# Substitutions in a nanobody modelled against a DUF4911 protein

The target was a DUF4911 domain-containing protein from a Deltaproteobacteria bacterium: MESTVQYYRVDRRQIGFLKFILEACDGIVTMSTVDAGLGLISLKIPPGCEGEVTGIMKDLQKDIFMEPFDFRSCCPNI

The starting binder was a nanobody (VHH): QVQLQESGGGLVQAGGSLRLSCTYSGQIASSASVGWFRQAPGKERETVATIRWSSGSTQYADAVKGRFTISRDNAKDTVYLEMNSLKPEDTAVYYCASARYLGYGKLDLNWGQGTQVTVSS

The two are predicted to dock like this:
């Protein structure tokens, strides 16, 4: 199975903290900043790690605004 | 459990320099990240600089690039933040933190107590 890519819109002031946290998890997730001004990030998740990453993101969501993001619904023509 | 203690804060005039130290007890796992954060009165905590323990790779907030340097000395169990060309906007409580993944969806996040940095004009 191939890696999964998930997108989130987050509080852009917290992107640095999220990167700090998720780099500690680099065996199960890789975060990239897609657009810092929009607070848009991507998570590349190896096969079989999706449950662990979901758990981590749910815990972080308790203190940090974030929501899943669907590129196609926000940006027609992309 | 990692315990972190910051030191080196103080009062300094604009344009001046300080070096903050974060001494840790216990072991920082090779997979961990360590970083400096700051919080000014009435503002959200923000990331200043981070270092990946395994690679030594560093990252900086745009506001501090070229003025601040994060480094580590494993022999002294210490992470440093060298702060040069200080500005009044740098006034804040500075915190050291470590994060590591424990497996099974669990994170180990530890914070120091903070050290005050005040930059006067």
């Amino acid at each position: 199975m191939e890696s999964t890519v998930q997108y989130y819109r987050v509080d852009r002031r917290q992107i640095g903290f999220l990167k700090f946290i998720l780099e500690a998890c680099d065996g199960i997730v890789t975060m990239s900043t897609v657009d810092a001004g929009l607070g848009l990030i991507s998570l590349k998740i190896p096969p079989g790690c999706e449950g662990e990453v979901t758990g981590i993101m749910k815990d972080l969501q308790k203190d940090i605004f974030m929501e899943p993001f669907d590129f196609r619904s926000c940006c027609p023509n992309i | 459990q990692v315990q972190l203690q910051e030191s080196g804060g103080g009062l300094v005039q604009a344009g001046g320099s300080l070096r903050l130290s974060c001494t840790y007890s216990g072991q920082i796992a090779s997979s961990a990240s360590v970083g400096w954060f700051r919080q000014a009165p009435g503002k959200e905590r923000e990331t200043v600089a981070t270092i990946r323990w395994s690679s030594g790779s560093t990252q900086y907030a745009d506001a501090v690039k070229g003025r601040f340097t994060i480094s580590r000395d494993n022999a002294k169990d210490t992470v440093y933040l060298e702060m040069n060309s200080l500005k009044p906007e740098d006034t804040a409580v500075y915190y050291c933190a470590s994060a590591r993944y424990l497996g099974y969806g669990k994170l180990d996040l530890n914070w120091g107590q903070g050290t005050q940095v005040t930059v006067s004009s």

The site was largely helical. Target Phe17, Phe20 and Ile21 formed a hydrophobic patch, covered by binder framework residues and the three complementarity-determining regions (CDRs). CDR2 met the acidic target residues Glu23 and Asp26, while CDR3 reached target Cys25, Ile28, Glu52 and Ile56.

All structures and binding effects were predicted by computer rather than measured. Each variant was built on and compared with the reference, the best design up to that point. Residues were numbered sequentially along each chain, without an antibody scheme.

## 1. p.Ser31Asn/p.Ala32Ser

The CDR1 pair p.Ser31Asn/p.Ala32Ser left predicted binding about the same. Binder residue 31 only grazed target Ala24 before and after, and residue 32 made no stable contact in either form. The starting design remained the reference.

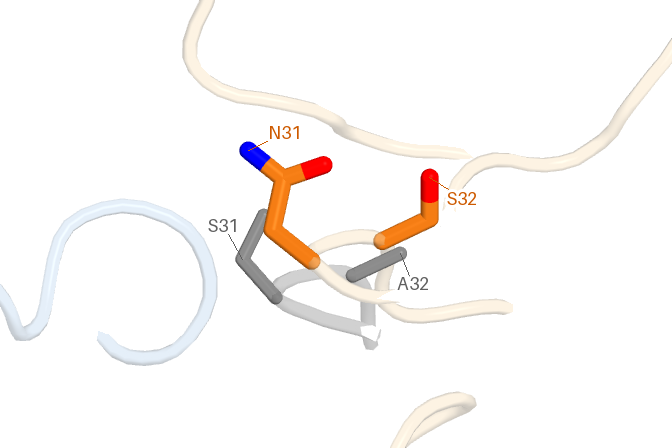
Close-up of p.Ser31Asn/p.Ala32Ser, with old side chains gray and new ones orange; target residues, blue in close-ups, were too distant to draw. In every panel, a dashed line is a polar contact in that particular model; the text counts only contacts that most of the models share.

## 2. p.Arg100Tyr/p.Leu109Ile

Predicted binding hardly changed with p.Arg100Tyr/p.Leu109Ile in CDR3. Tyrosine, like arginine, merely brushed target Ala24, and isoleucine took over leucine's hydrophobic contact with target Ile21. Neither substitution was kept.

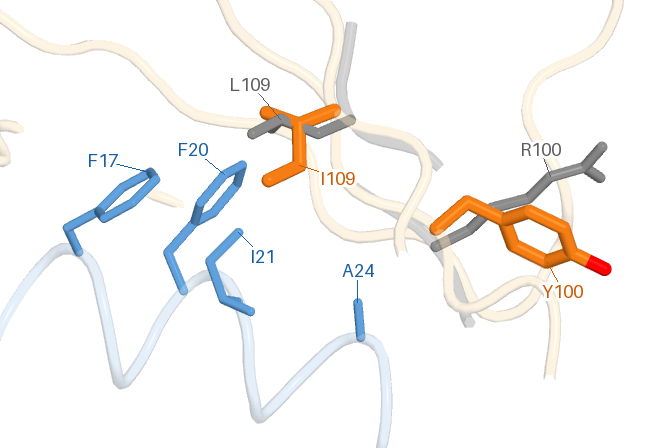
The p.Arg100Tyr/p.Leu109Ile pair with target Phe17, Phe20, Ile21 and Ala24.

## 3. p.Gly103Glu/p.Gly105Arg

Introducing p.Gly103Glu/p.Gly105Arg into CDR3 made predicted binding weaker. Both glycines had lightly touched target Glu52; now binder Glu103 found no stable partner and Arg105 lay against target Gly55. The backbone of binder Tyr104 lost its hydrogen bond to target Glu52, and binder Arg52 lost its salt bridge to target Asp26. Replacing flexible glycines with long, charged residues may have distorted the loop.

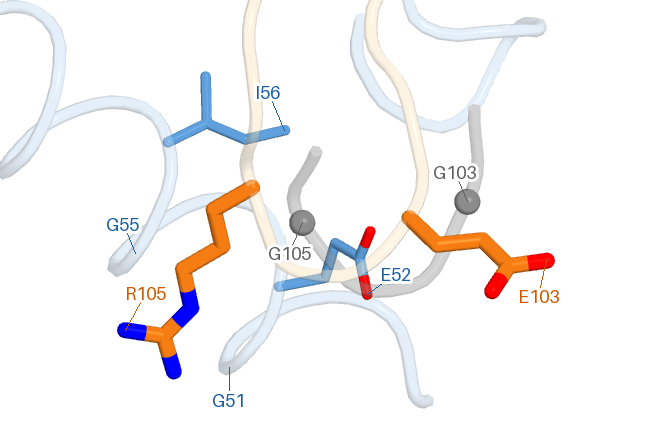
The p.Gly103Glu/p.Gly105Arg pair with target Gly51, Glu52, Gly55 and Ile56.

## 4. p.Ser31Asn

On its own, p.Ser31Asn gave weaker predicted binding. Serine had scarcely reached target Ala24, whereas the longer asparagine formed a hydrogen bond with target Asp26. This apparent gain explained neither the decline nor the difference from variant 1.

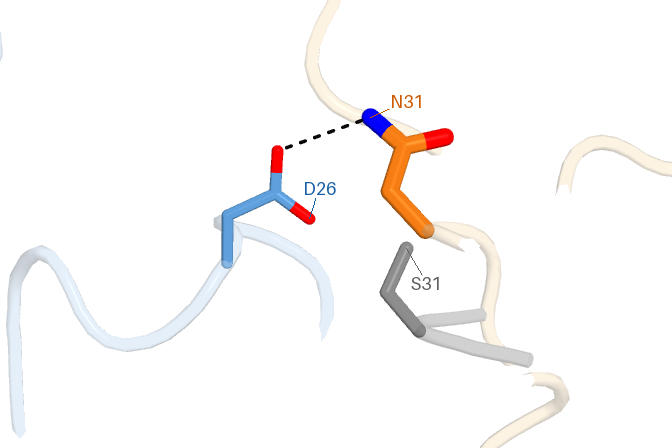
Binder p.Ser31Asn beside target Asp26.

## 5. p.Arg100Lys

The CDR3 substitution p.Arg100Lys had no clear effect on predicted binding and was not retained. Lysine preserved both the positive charge and the marginal contact with target Ala24. Together with variant 2, this suggested a tolerant position at the edge of the interface.

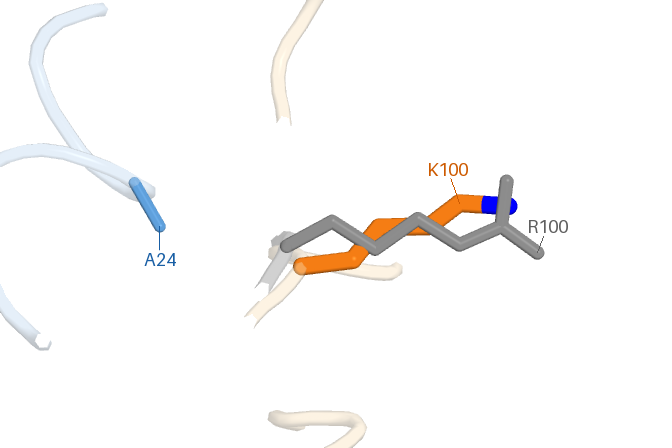
Binder p.Arg100Lys beside target Ala24.

## 6. p.Arg52Tyr

With p.Arg52Tyr in CDR2, predicted binding was weaker. Binder Arg52 had rested against target Glu23, hydrogen-bonded to its backbone and formed a salt bridge with target Asp26. Tyrosine kept only the packing. A neutral ring was probably a poor replacement for a positive charge beside two acidic residues.

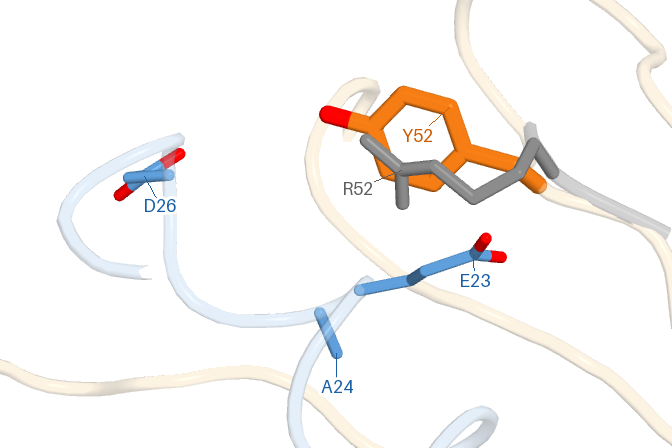
Binder p.Arg52Tyr with target Glu23, Ala24 and Asp26.

## 7. p.Gly35Arg

Predicted binding became far weaker with p.Gly35Arg in CDR1. The glycine had been just within reach of target Phe20, but the variant could not be placed reliably on the target. A plausible inference was that arginine had no room so close to the hydrophobic patch.

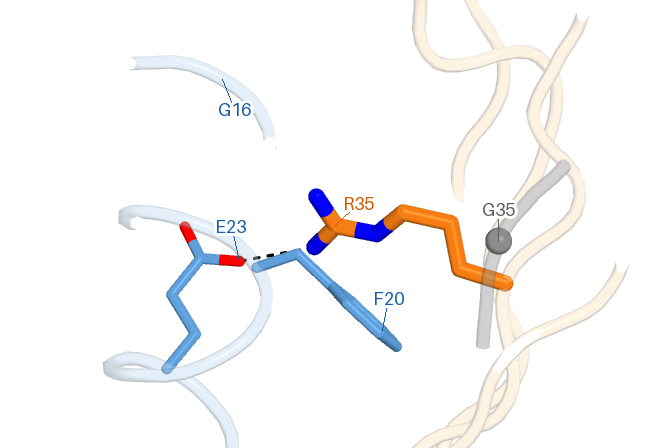
Binder p.Gly35Arg with target Gly16, Phe20 and Glu23.

## 8. p.Ser33Gly/p.Gly105Ala

The combination p.Ser33Gly/p.Gly105Ala weakened predicted binding. In CDR1, glycine gave up most of serine's contact with target Phe20; in CDR3, alanine's added methyl group brought closer contact with target Glu52 and Gly55. Binder Ala97 also lost contact with target Phe20, and CDR2 lost polar links to target Glu23 and Asp26. Looser packing around the phenylalanine may have mattered, but the two substitutions were not tested separately.

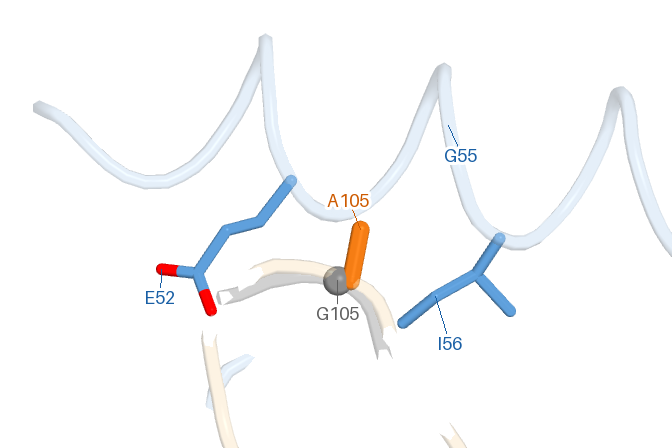
Binder p.Gly105Ala with target Glu52, Gly55 and Ile56.

## 9. p.Arg52Lys

With p.Arg52Lys in CDR2, predicted binding was stronger, and this variant became the reference. Lysine kept the salt bridge to target Asp26 but lacked arginine's contacts with target Glu23. Set beside the tyrosine result, this supported a preference for positive charge here, although the contacts did not explain why lysine outperformed arginine.

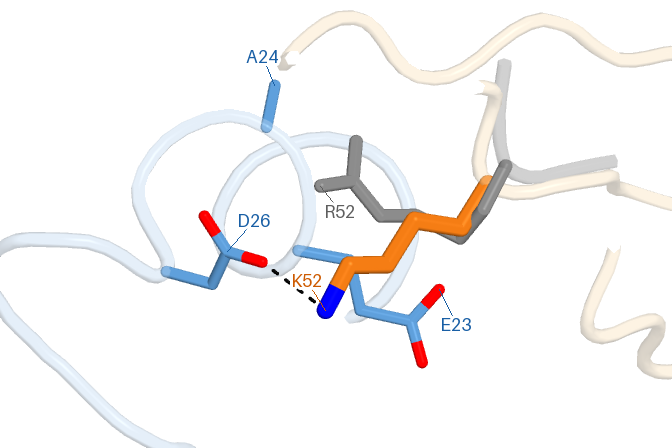
Binder p.Arg52Lys with target Glu23, Ala24 and Asp26.

## 10. p.Leu109Met

Adding p.Leu109Met to the Lys52 reference led to weaker predicted binding. Both CDR3 side chains lay against target Phe17 and Ile21, but binder Ala97 lost its contact with target Phe20. The longer, more flexible methionine may have disturbed packing that branched leucine and isoleucine could support.

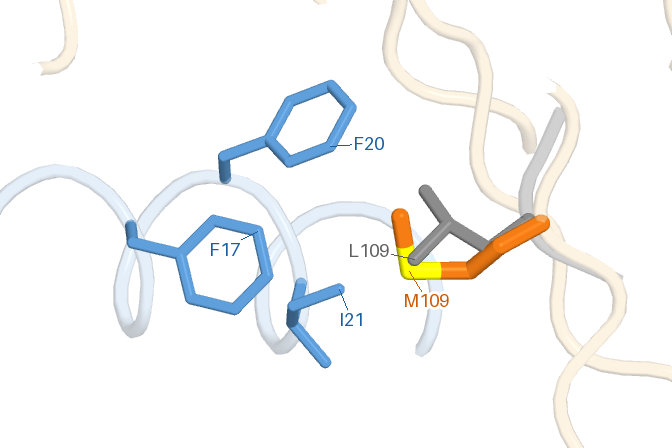
Binder p.Leu109Met with target Phe17, Phe20 and Ile21.

## 11. p.Tyr104Leu

Predicted binding was essentially unchanged by p.Tyr104Leu, so the reference kept tyrosine. This CDR3 residue hydrogen-bonded to target Glu52 through its backbone, which leucine did as well. The aromatic ring therefore appeared dispensable.

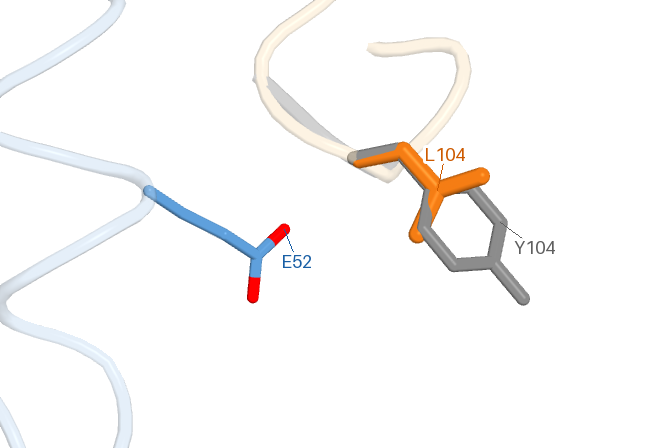
Binder p.Tyr104Leu beside target Glu52.

## 12. p.Ala99Asn

The CDR3 substitution p.Ala99Asn produced weaker predicted binding. Alanine had packed against target Phe20; asparagine did too, while also contacting target Ile21 and hydrogen-bonding to its backbone. Removing a polar amide from water may have cost more than that bond repaid in these hydrophobic surroundings.

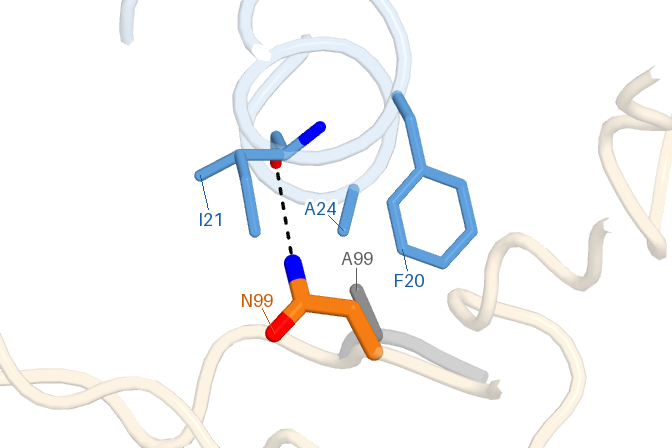
Binder p.Ala99Asn with target Phe20, Ile21 and Ala24.

## 13. p.Tyr101Trp

Exchanging CDR3 aromatics through p.Tyr101Trp made predicted binding much weaker. Tyrosine had nestled against target Cys25, Ile28 and Ile56 and hydrogen-bonded to target Glu52. Tryptophan extended the packing to target Glu52 and Val53 but lost the hydrogen bond. The missing hydroxyl, the larger ring or both could have been responsible.

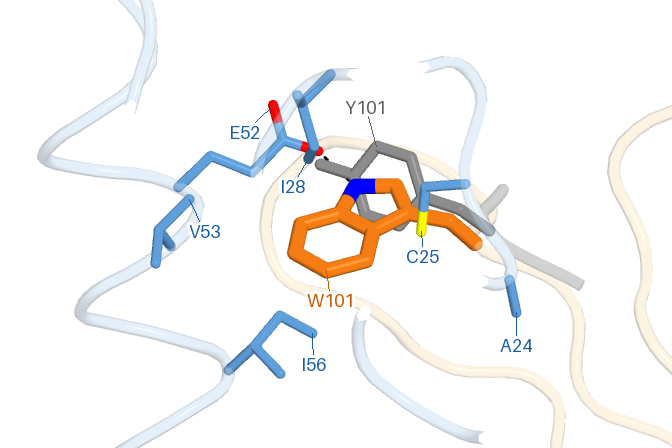
Binder p.Tyr101Trp with target Cys25, Ile28, Glu52, Val53 and Ile56.

## 14. p.Ala99Phe/p.Gly105Ile

The CDR3 pair p.Ala99Phe/p.Gly105Ile left predicted binding far weaker. Binder Ala99 had sat against target Phe20, and binder Gly105 had skimmed target Glu52, Ile56 and Asp59. No dependable arrangement of the new complex emerged. Crowding was a likely cause, though it could not be assigned to either substitution alone.

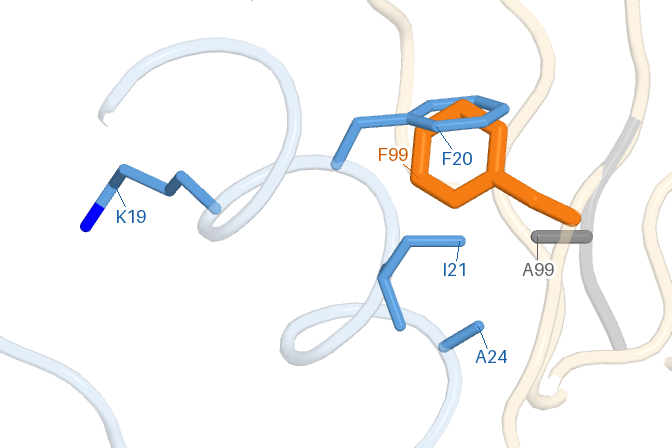
Binder p.Ala99Phe, overlaid on the reference pose, with target Lys19, Phe20, Ile21 and Ala24.

## 15. p.Ala99Tyr/p.Tyr101Arg

For p.Ala99Tyr/p.Tyr101Arg, predicted binding was also far weaker. The modelled complex was too uncertain to define new contacts. Judging from the reference, tyrosine may have crowded target Phe20, while arginine would have brought a charge among the nonpolar target residues Cys25, Ile28 and Ile56.

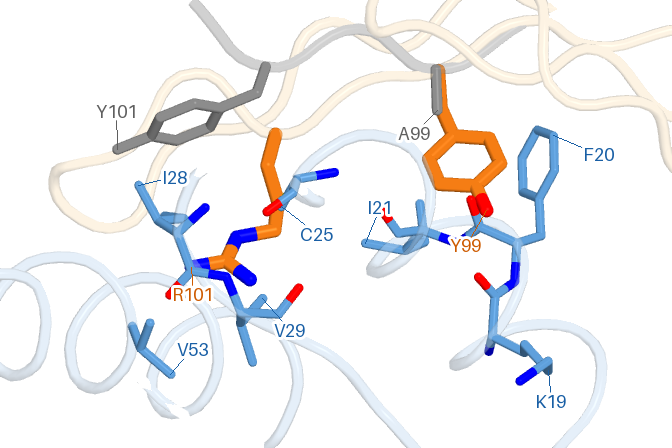
The p.Ala99Tyr/p.Tyr101Arg pair, overlaid on the reference pose, with target Phe20, Ile21, Cys25, Ile28 and Val53.

## 16. p.Ser31Asn

Repeated on the Lys52 reference, p.Ser31Asn again weakened predicted binding. This time asparagine, like serine, only grazed target Ala24 and made no bond to target Asp26. The penalty thus appeared in two backgrounds without an evident cause in the contacts.

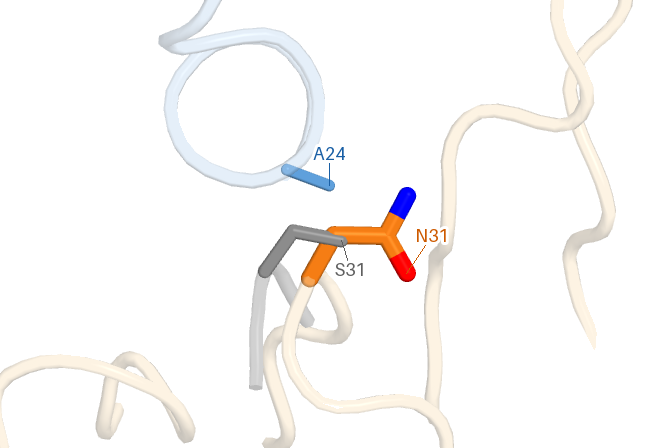
Binder p.Ser31Asn beside target Ala24.

## 17. p.Thr50Arg

In CDR2, p.Thr50Arg resulted in weaker predicted binding. Arginine maintained threonine's contact with target Phe20 and added a salt bridge to target Glu23. Confining a long, charged side chain beside the aromatic ring may have outweighed the benefit of that ion pair.

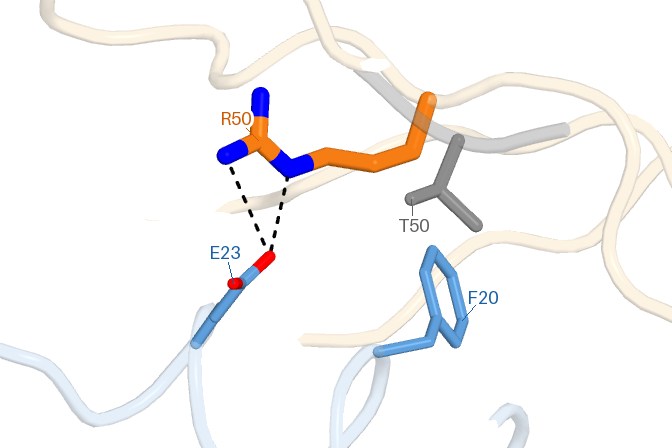
Binder p.Thr50Arg with target Phe20 and Glu23.

## 18. p.Ser33Val/p.Ala99Val

The combination p.Ser33Val/p.Ala99Val made predicted binding far stronger and became the reference. In the Lys52 design, binder Ser33 had touched target Phe20 and hydrogen-bonded to the target backbone at Phe20 and Ala24. Valine traded those bonds for packing against target Phe20, Glu23 and Ala24. In CDR3, Val99 kept alanine's contact with target Phe20 and also reached target Ile21. The two compact, nonpolar side chains probably filled the space around the phenylalanine more completely, but their individual contributions were not isolated.

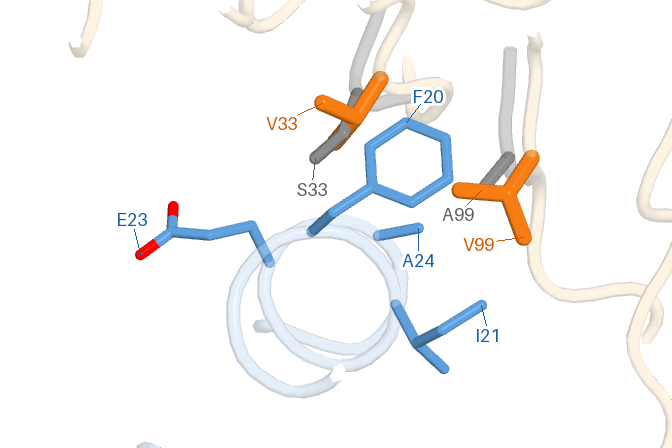
The p.Ser33Val/p.Ala99Val pair with target Phe20, Ile21, Glu23 and Ala24.

## The resulting design

The best design overall carried p.Ser33Val/p.Arg52Lys/p.Ala99Val: QVQLQESGGGLVQAGGSLRLSCTYSGQIASSAVVGWFRQAPGKERETVATIKWSSGSTQYADAVKGRFTISRDNAKDTVYLEMNSLKPEDTAVYYCASVRYLGYGKLDLNWGQGTQVTVSS

Its predicted binding was far stronger than that of the starting nanobody, and its interface was modelled with confidence. Binder Lys52 now hydrogen-bonded to the backbone of target Glu23 as well as pairing with target Asp26.

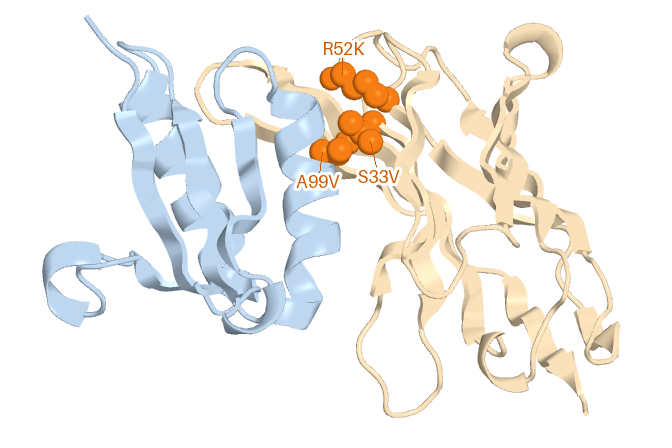
The whole final complex, with the target pale blue, the binder pale orange and the side chains that differed from the start as orange spheres.

## What the predictions favored

The predictions favored a close, largely nonpolar enclosure for target Phe20, supplied by binder Val33, Phe37, Thr50, Ala97, Val99 and Leu109. Binder Phe37, Leu109 and Trp111 covered target Phe17, whose backbone was hydrogen-bonded to binder Thr47, while binder Val99 and Leu107 covered target Ile21. The largest gain came from placing small, branched hydrophobic residues at binder positions 33 and 99 together.

Around this core, the preferred binder had a positive side chain at position 52, best as lysine, facing target Asp26. It also kept Tyr101, which combined hydrophobic packing with a hydrogen bond to target Glu52. Binder positions 100 and 104 tolerated the replacements tried, the latter contributing through its backbone.

The predictions disfavored binders with arginine at 35 or 50, tyrosine at 52, asparagine at 99 or on its own at 31, tryptophan at 101, or methionine at 109. Variants that put an aromatic ring at binder position 99 or replaced Gly105 also fared poorly, although each carried a second substitution. An extra hydrogen bond or salt bridge did not ensure stronger predicted binding; matching side-chain size and polarity to the local surface appeared to matter more.